Mutating a nanobody against the ParE protein of Cytophagales

The target is the plasmid stabilization system protein ParE from Cytophagales, and the binder is a nanobody. Residues are numbered sequentially along each chain.

Target sequence: MALNVIWTEEAKNSLSDIILYLEENWTEREIRKFFVRLEECVELIALNPQRAKDSLRKPNTKEFQHSVNTTIFYQYDEVNVVILKVWANAQNPDSL

Starting nanobody sequence: QVQLVESGGGLVQAGGSLRLSCAASGRTSSYDGMGWFRQAPGKERDIVAAISRSGGSTYYADSVKGRFTISRDNAKNTVYLQMNSLKPEDTAVYYCNAIVNILGTIIPLRSWGQGTQVTVSS

Here is the predicted structure of the unmutated complex.
Amino acid sequence: MALNVIWTEEAKNSLSDIILYLEENWTEREIRKFFVRLEECVELIALNPQRAKDSLRKPNTKEFQHSVNTTIFYQYDEVNVVILKVWANAQNPDSL
Amino acid sequence: QVQLVESGGGLVQAGGSLRLSCAASGRTSSYDGMGWFRQAPGKERDIVAAISRSGGSTYYADSVKGRFTISRDNAKNTVYLQMNSLKPEDTAVYYCNAIVNILGTIIPLRSWGQGTQVTVSS
């Protein structure tokens, strides 16, 4: 049974920042593919949250690779997956 | 980019109706749909309703279900919120925005318009 998925405000904001970057640099088709893959990733996390890599910096934090340049950070317990952040590493990690 | 202009707000007595409009332009096909949000004084901005890009799926907050109807006219690139049986607690600034829907979680874009004020008097 898939766990419930909760997004923190930081996670929503970080995704919205990625969206602004995509708007400036990608076509509409490429943006849609990003979201299709993102939904697939969240679904996989909710079904089997323990399979992703553990984060080196924070206990109980997992890193799921969406794509070469995008990583989803989350925690989970028996009931919930909590999406903490979506991070883009697309050559502009210090880009605000 | 998506540009959004809200209109249709005003002062109305409890039990009355209003129809809000959201004219959209730009890269609207990049996103899953559009949503209406509202912010009452001293409160956070909350989702009210959302509609998919095709118009085939809708969402309503429990507090407005049965009273509000979201719809869209793709030829005009416009989204509407029909608000019936208005209550004083519906008083807020109403905003529209493009949204992404990730397994039922509705996430709006970061940028917001000026909104349109709805005031419901008792």

Everything below, structures and outcomes alike, was computed rather than measured: each change in binding reflects how a structure prediction model rated the interface of that variant.

With Arg27His, Val100Phe and Leu109Ala, the predicted affinity of the nanobody for ParE stayed about where it was. Residue 27 lies in the first binding loop, CDR1, and the other two in the third, CDR3. The arginine side chain had hydrogen-bonded to the backbone of the target's Glu23 and Trp26, whereas the histidine only grazed Glu23. Ala109 lost the contact Leu109 had made with the target's Ile19. Phe100, however, lay against both Ile19 and Phe35 of the target, where valine had reached only Phe35. The larger aromatic surface may have offset the losses. The starting design remained the template.

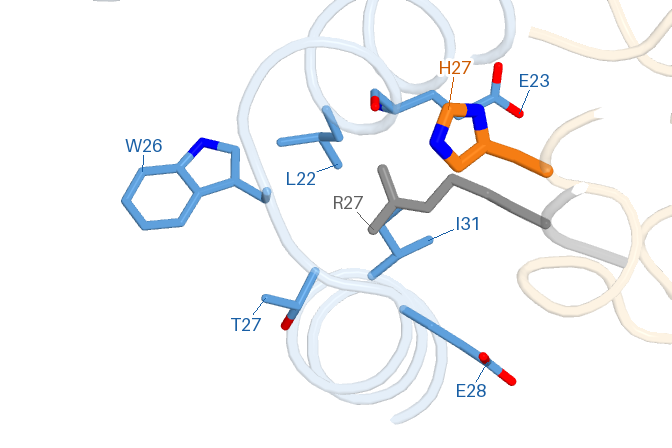
Close-up of Arg27His, with the old side chain in gray, the new one in orange and target residues, including Glu23, Trp26 and Glu28, in blue. The close-ups each come from a single predicted structure, whose polar contacts are dashed; the description keeps to bonds found in a majority of the models.

Computed for Ser30Lys and Ile102Phe together: weaker binding to the target. In the template, Ser30 in CDR1 rested on the target's Ile31, and Ile102 in CDR3 sat among Trp7, Leu38 and Val42, a greasy patch of ParE. The model could not place this mutant with confidence, so its new contacts cannot be read. Phenylalanine is as greasy as isoleucine but bulkier, and may have fitted the patch poorly; the lysine could equally have contributed. The template was unchanged.

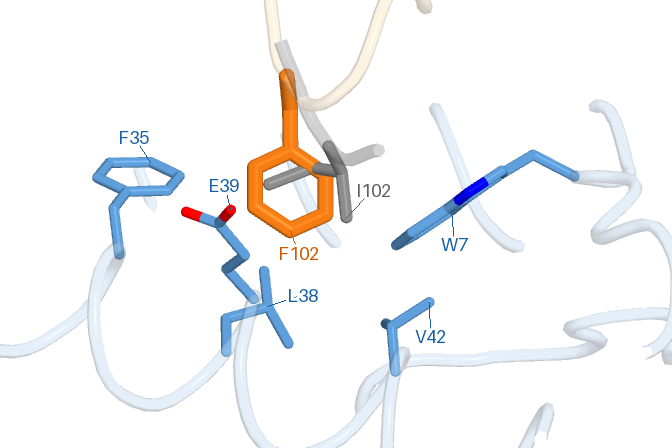
Close-up of Ile102Phe beside the target's Trp7, Leu38 and Val42.

Due to Thr105Leu and Pro108Asp, both in CDR3, the predicted interaction was undermined. Thr105 had rested against the target's Trp7, and Pro108 had made slight contact with its Ser16. No reliable placement emerged for the mutant. Leucine should be chemically at home beside a tryptophan, so the old contacts give no clear case against it. Asp108 is the easier suspect, since it brought a negative charge close to the target's own Asp17, but the pair was never separated. The starting design was kept.

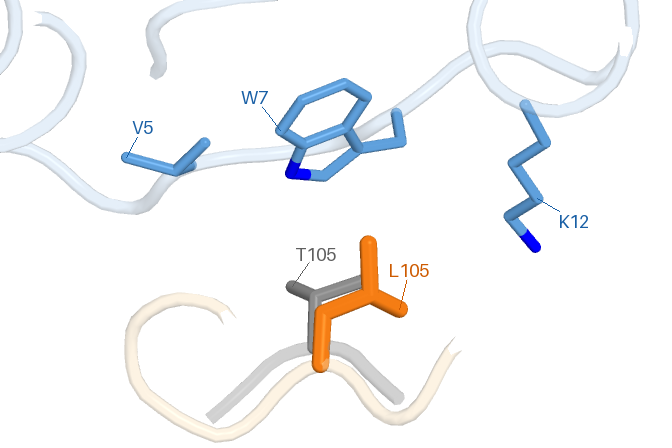
Close-up of Thr105Leu near the target's Val5, Trp7 and Lys12.

The Ser29Val and Tyr31Glu variant, set against the template, was predicted to be a far weaker binder of ParE. Both positions are in CDR1. Ser29 had hydrogen-bonded to the target's Glu28 through its side chain and to Arg32 through its backbone. Tyr31 had packed on Ile19, Glu23 and Phe35, with a hydrogen bond to Glu23. Valine cannot make a side-chain hydrogen bond, and Glu31 would put a negative charge near the target's Glu23, so repulsion is a plausible cause. The mutant's own pose was too uncertain to confirm it, and the template stood.

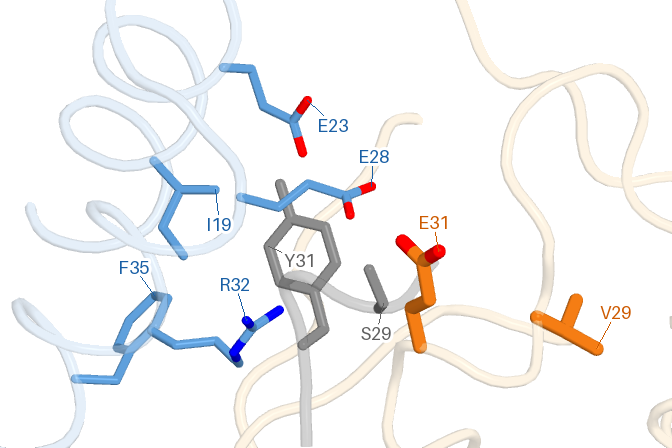
Close-up of Tyr31Glu and Ser29Val, laid onto the earlier design's pose, near the target's Ile19, Glu23, Glu28 and Phe35.

The Tyr31Arg and Ile102Asp variant bound the target worse, according to the prediction. Arg31 carries a charge opposite to that of the target's Glu23, yet it gives up the tyrosine ring that had lain against Ile19 and Phe35. Asp102 would set a charge in the greasy surroundings of Trp7, Leu38 and Val42, which is probably unfavorable. Again the model offered no dependable pose, so the blame cannot be divided. The template did not change.

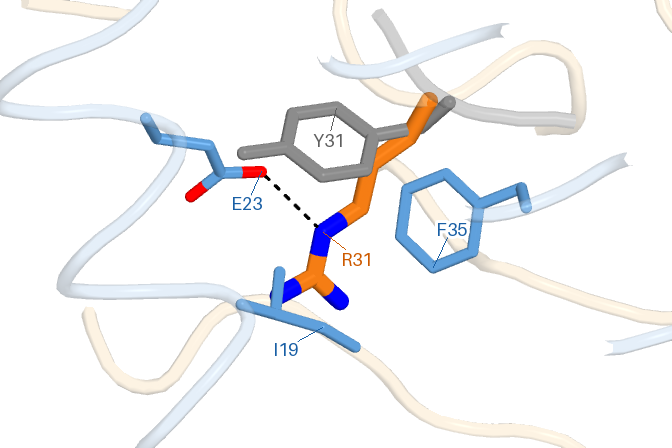
Close-up of Tyr31Arg near the target's Ile19, Glu23 and Phe35.

With Thr28Lys and Arg110Thr, predicted affinity held about level. In CDR1, Lys28 grazed the target's Glu23, where threonine had grazed Glu28. In CDR3, Arg110 had formed a salt bridge with the target's Asp17 and a hydrogen bond to the backbone of Asn13; Thr110 kept only light contact with Ser16 and Leu20. Tyr31 also lost its contact with Phe35. Losing a salt bridge at no overall cost suggests that it contributed little here, unless Lys28 compensated. The starting design was still the template.

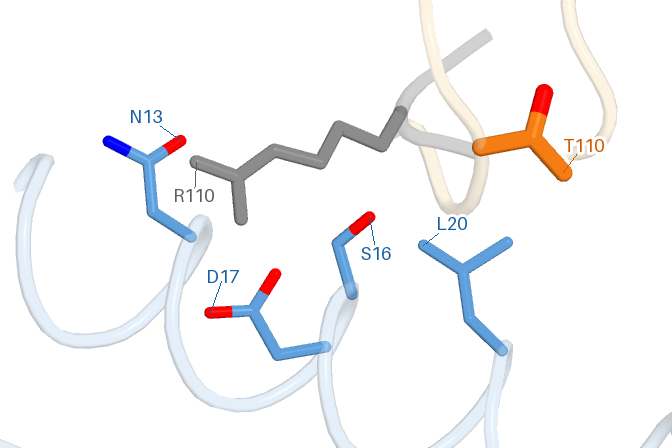
Close-up of Arg110Thr near the target's Asn13, Ser16, Asp17 and Leu20.

Computed for Ser30Ala and Arg110Ala together: tighter binding to the target, by a plain margin. Ala30 kept the contact with the target's Ile31 and added one with Glu28. Ala110 gave up arginine's salt bridge to Asp17 and its hydrogen bond to Asn13, but settled against Ser16 and Leu20. Small, nonpolar side chains may simply suit these two close-fitting spots, though the mutant does not show which change mattered more. It became the new template.

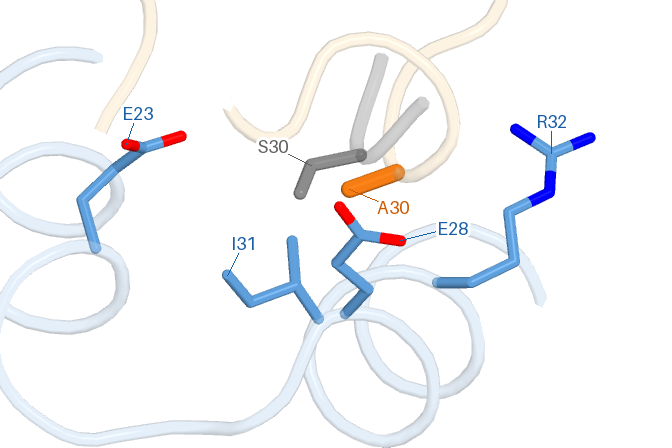
Close-up of Ser30Ala near the target's Glu23, Glu28 and Ile31.

Due to Asn101Ser and Ile102Leu, neighbors in CDR3, the predicted interaction was weakened. Ser101 touched the target's Glu39 as lightly as asparagine had. Leu102 stayed on Trp7 and Leu38 but exchanged Val42 for Glu39, a less greasy partner. Nearby, the backbone of Ser29 gained a hydrogen bond to Glu28, while that of Pro108 lost one to Ser16. Leucine has the same size as isoleucine but a different shape, which may be why it matched the patch less well. The template with Ala30 and Ala110 was retained.

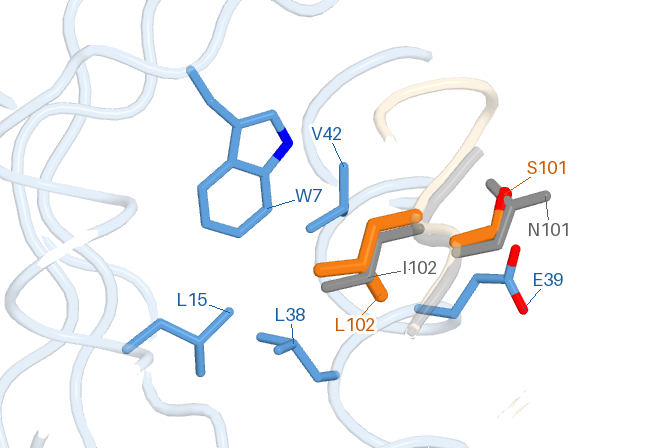
Close-up of Ile102Leu and Asn101Ser near the target's Trp7, Leu38, Glu39 and Val42.

The Tyr31Trp and Leu103Phe variant, set against the template, was predicted to be an equivalent binder. Trp31 kept all of tyrosine's packing, on the target's Ile19, Glu23, Ile31 and Phe35, but not its hydrogen bond to Glu23. Phe103, in CDR3, kept its backbone hydrogen bond to Glu39 and spread onto Ala2, Val5 and Ala46, while the backbone bond from Pro108 to Ser16 disappeared. Gains and losses seem to have canceled. The template carried on unchanged.

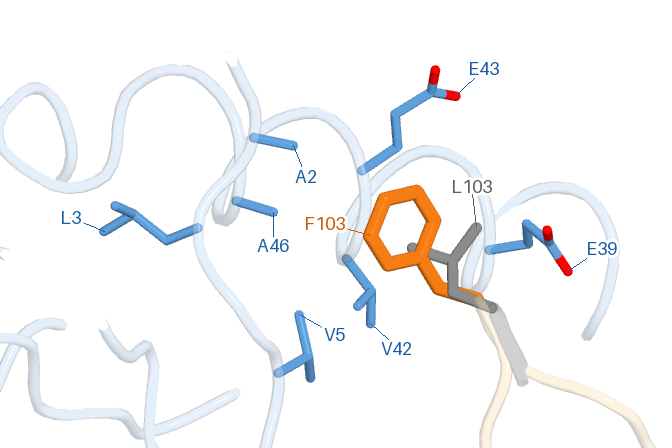
Close-up of Leu103Phe near the target's Ala2, Val5, Val42, Glu43 and Ala46.

The Tyr31Leu, Leu103Met and Leu109Ser variant probably bound the target much better, a large predicted gain. Leu31 held on to Ile19, Glu23 and Phe35 of the target without tyrosine's hydrogen bond to Glu23. Met103 kept Val42 and Glu43 but lost its contacts with Glu39, including the backbone hydrogen bond. Ser109 only brushed Ser16, Ile19 and Leu20. Elsewhere, Ser29 and the backbone of Ala30 now hydrogen-bonded to Glu23. A compact greasy side chain at 31 may suit the site, but three mutations arrived together and none can claim the gain. This mutant became the template.

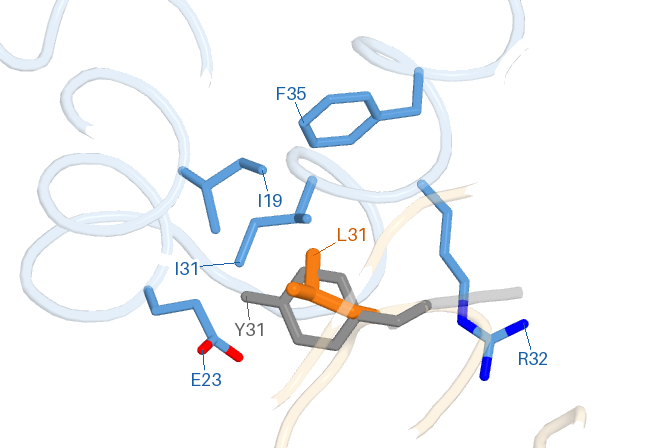
Close-up of Tyr31Leu near the target's Ile19, Glu23, Ile31 and Phe35.

With Ile107Val and Ser109Glu, predicted affinity fell sharply. Ile107 in CDR3 had packed on the target's Trp7 and Leu15, and valine, being slightly smaller, would fill that space less fully. Glu109 would bring a negative charge to a region where the target already has Asp17 and Glu23, probably the more serious problem. The mutant's pose was not reliable enough to show either effect, and the template was kept.

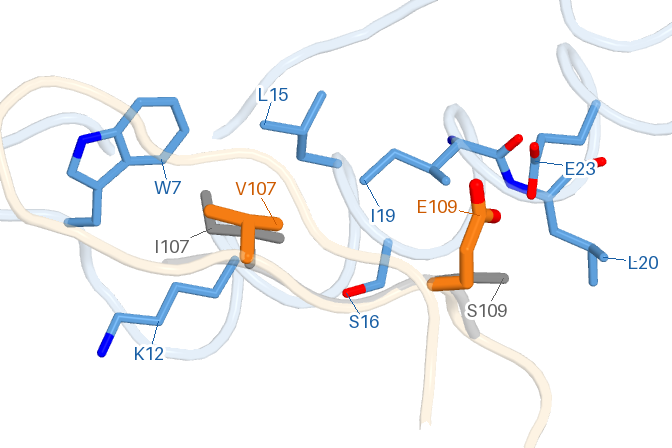
Close-up of Ile107Val and Ser109Glu, laid onto the earlier design's pose, near the target's Trp7, Leu15, Ser16, Ile19 and Glu23.

Computed for Ser29Asn and Met103Leu together: tighter binding to the target, again by a plain margin. The second mutation restored the residue of the starting design. Leu103 regained its backbone hydrogen bond to the target's Glu39 and its packing there, while keeping Val42 and Glu43. Asn29 bonded to Glu28 through its backbone, replacing serine's side-chain bond to Glu23. Ser109 now packed on Ile19 and hydrogen-bonded to Glu23. The recovered contacts at 103 may explain part of the gain, but Asn29 came with them. This mutant became the template.

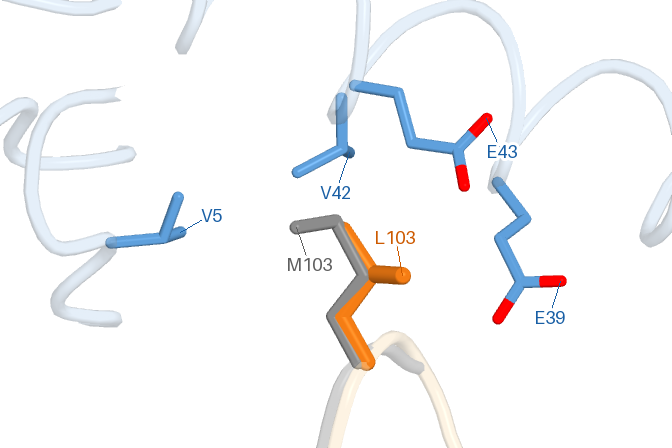
Close-up of Met103Leu near the target's Glu39, Val42 and Glu43.

Due to Ile102Ala and Ser111Tyr, the predicted interaction was severely undermined. Alanine is much smaller than isoleucine and would leave space unfilled between the target's Trp7, Leu38 and Val42. Ser111, at the end of CDR3, had rested on the target's Leu20, where a tyrosine may be too large. Without a trustworthy pose, the two causes cannot be weighed against each other. The template stayed.

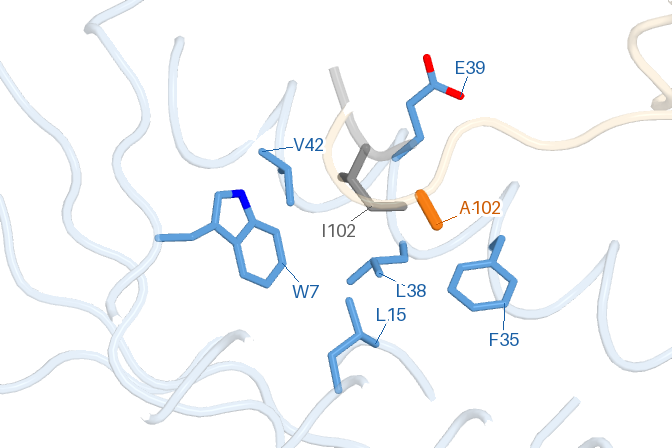
Close-up of Ile102Ala near the target's Trp7, Leu38 and Val42.

The Ala30Lys, Leu31Asp and Val100Met variant, set against the template, was predicted to be a far weaker binder. Ala30 had packed on the target's Glu28 and Ile31, Leu31 on Ile19, Glu23 and Phe35, and Val100 on Ile19 and Phe35. Asp31 would replace a greasy side chain with a negative charge near Glu23, a likely source of trouble. The model's placement was unsure, and the shares of Lys30 and Met100 remain unknown. The template was not replaced.

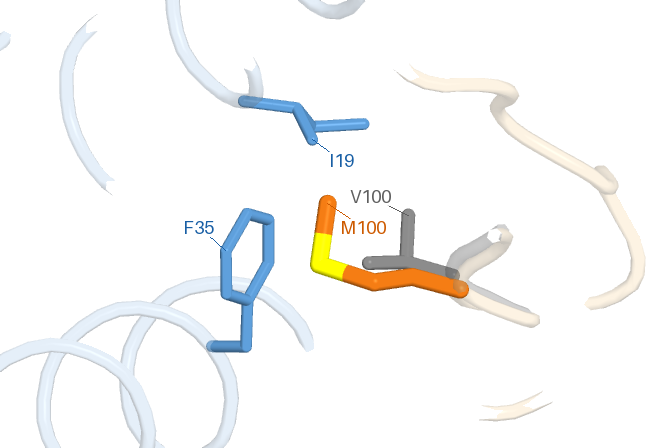
Close-up of Val100Met, laid onto the earlier design's pose, near the target's Ile19 and Phe35.

The Asn29Ile, Pro108Trp and Ser109Glu variant probably bound the target much worse. Here the contacts could be read. Glu109 packed on the target's Ile19, Leu20 and Glu23, but its charge sat close to the like charge of Glu23, where serine had made a hydrogen bond. Ile29 lost asparagine's backbone bond to Glu28, and Trp108 kept the backbone bond to Ser16. Val100 and Leu103 each lost a contact as well. Repulsion at Glu23 is the likeliest single reason, though not an isolated one. The template held.

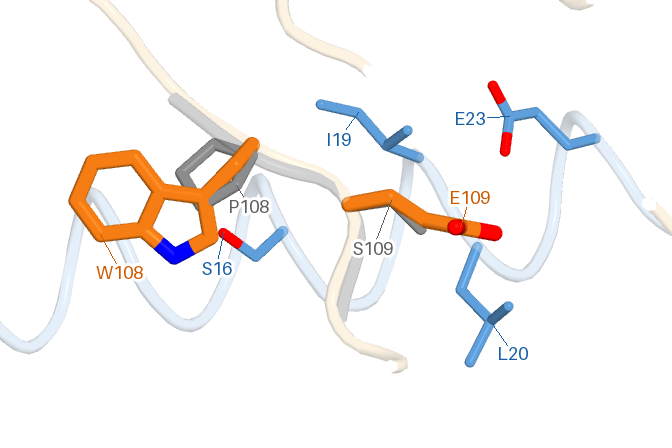
Close-up of Ser109Glu and Pro108Trp near the target's Ser16, Ile19, Leu20 and Glu23.

With Leu31Ile, Val100Ala and Pro108Ala, predicted affinity dropped by a large amount. Ile31 let go of the target's Ile19 and Phe35 and touched Glu23 and Ile31 instead. Ala100 still met Ile19 and Phe35, with a smaller side chain, and Ala108 kept its backbone bond to Ser16. Asn29 lost its bond to Glu28, and Ile102 its contact with Val42. Reduced greasy contact around Ile19 and Phe35 may account for the fall. The template was unchanged.

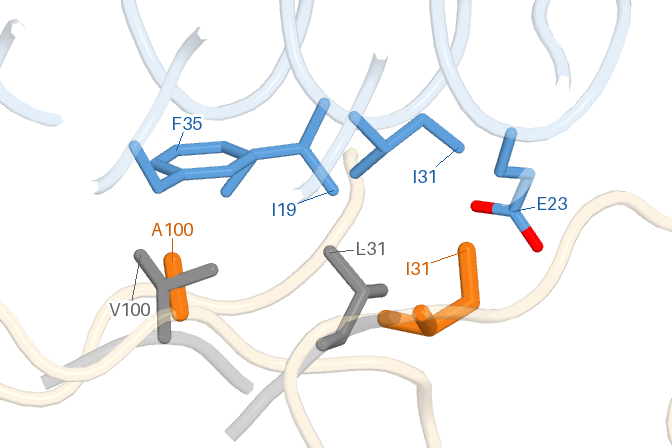
Close-up of Leu31Ile and Val100Ala near the target's Ile19, Glu23, Ile31 and Phe35.

The best design overall was therefore the mutant that introduced Asn29 and restored Leu103. It differs from the start by Ser29Asn, Ser30Ala, Tyr31Leu, Leu109Ser and Arg110Ala, and was predicted to bind far better.

Final nanobody sequence: QVQLVESGGGLVQAGGSLRLSCAASGRTNALDGMGWFRQAPGKERDIVAAISRSGGSTYYADSVKGRFTISRDNAKNTVYLQMNSLKPEDTAVYYCNAIVNILGTIIPSASWGQGTQVTVSS

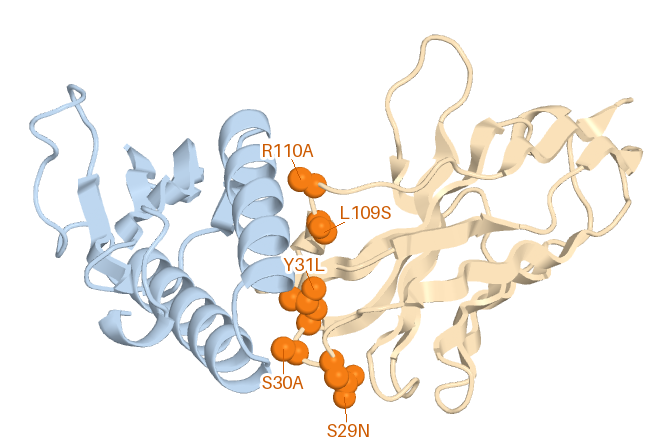
The whole final complex, with the target in pale blue, the nanobody in pale orange and the side chains that differ from the start shown as orange spheres.

Taken together, the predictions favor a binder that covers ParE's greasy surface with well-fitted nonpolar side chains and keeps negative charge away from its acidic residues. Position 102 looks the most demanding: isoleucine sits on Trp7, Leu38 and Val42, and every mutant that replaced it, with phenylalanine, aspartate, leucine or alanine, did worse, though always alongside another change. Position 31 favors leucine against Ile19 and Phe35; tryptophan matched tyrosine there, while mutants with charged residues or isoleucine lost ground. Position 103 accepts different greasy side chains, with leucine in the best design. Position 30 favors small alanine over lysine, and position 110 did not need its arginine. Position 109 suits serine, which can hydrogen-bond to Glu23, and glutamate is best avoided there: both mutants carrying it fell far behind. The roles of 100, 105, 107 and 108 are less certain, because their mutations were never tested alone.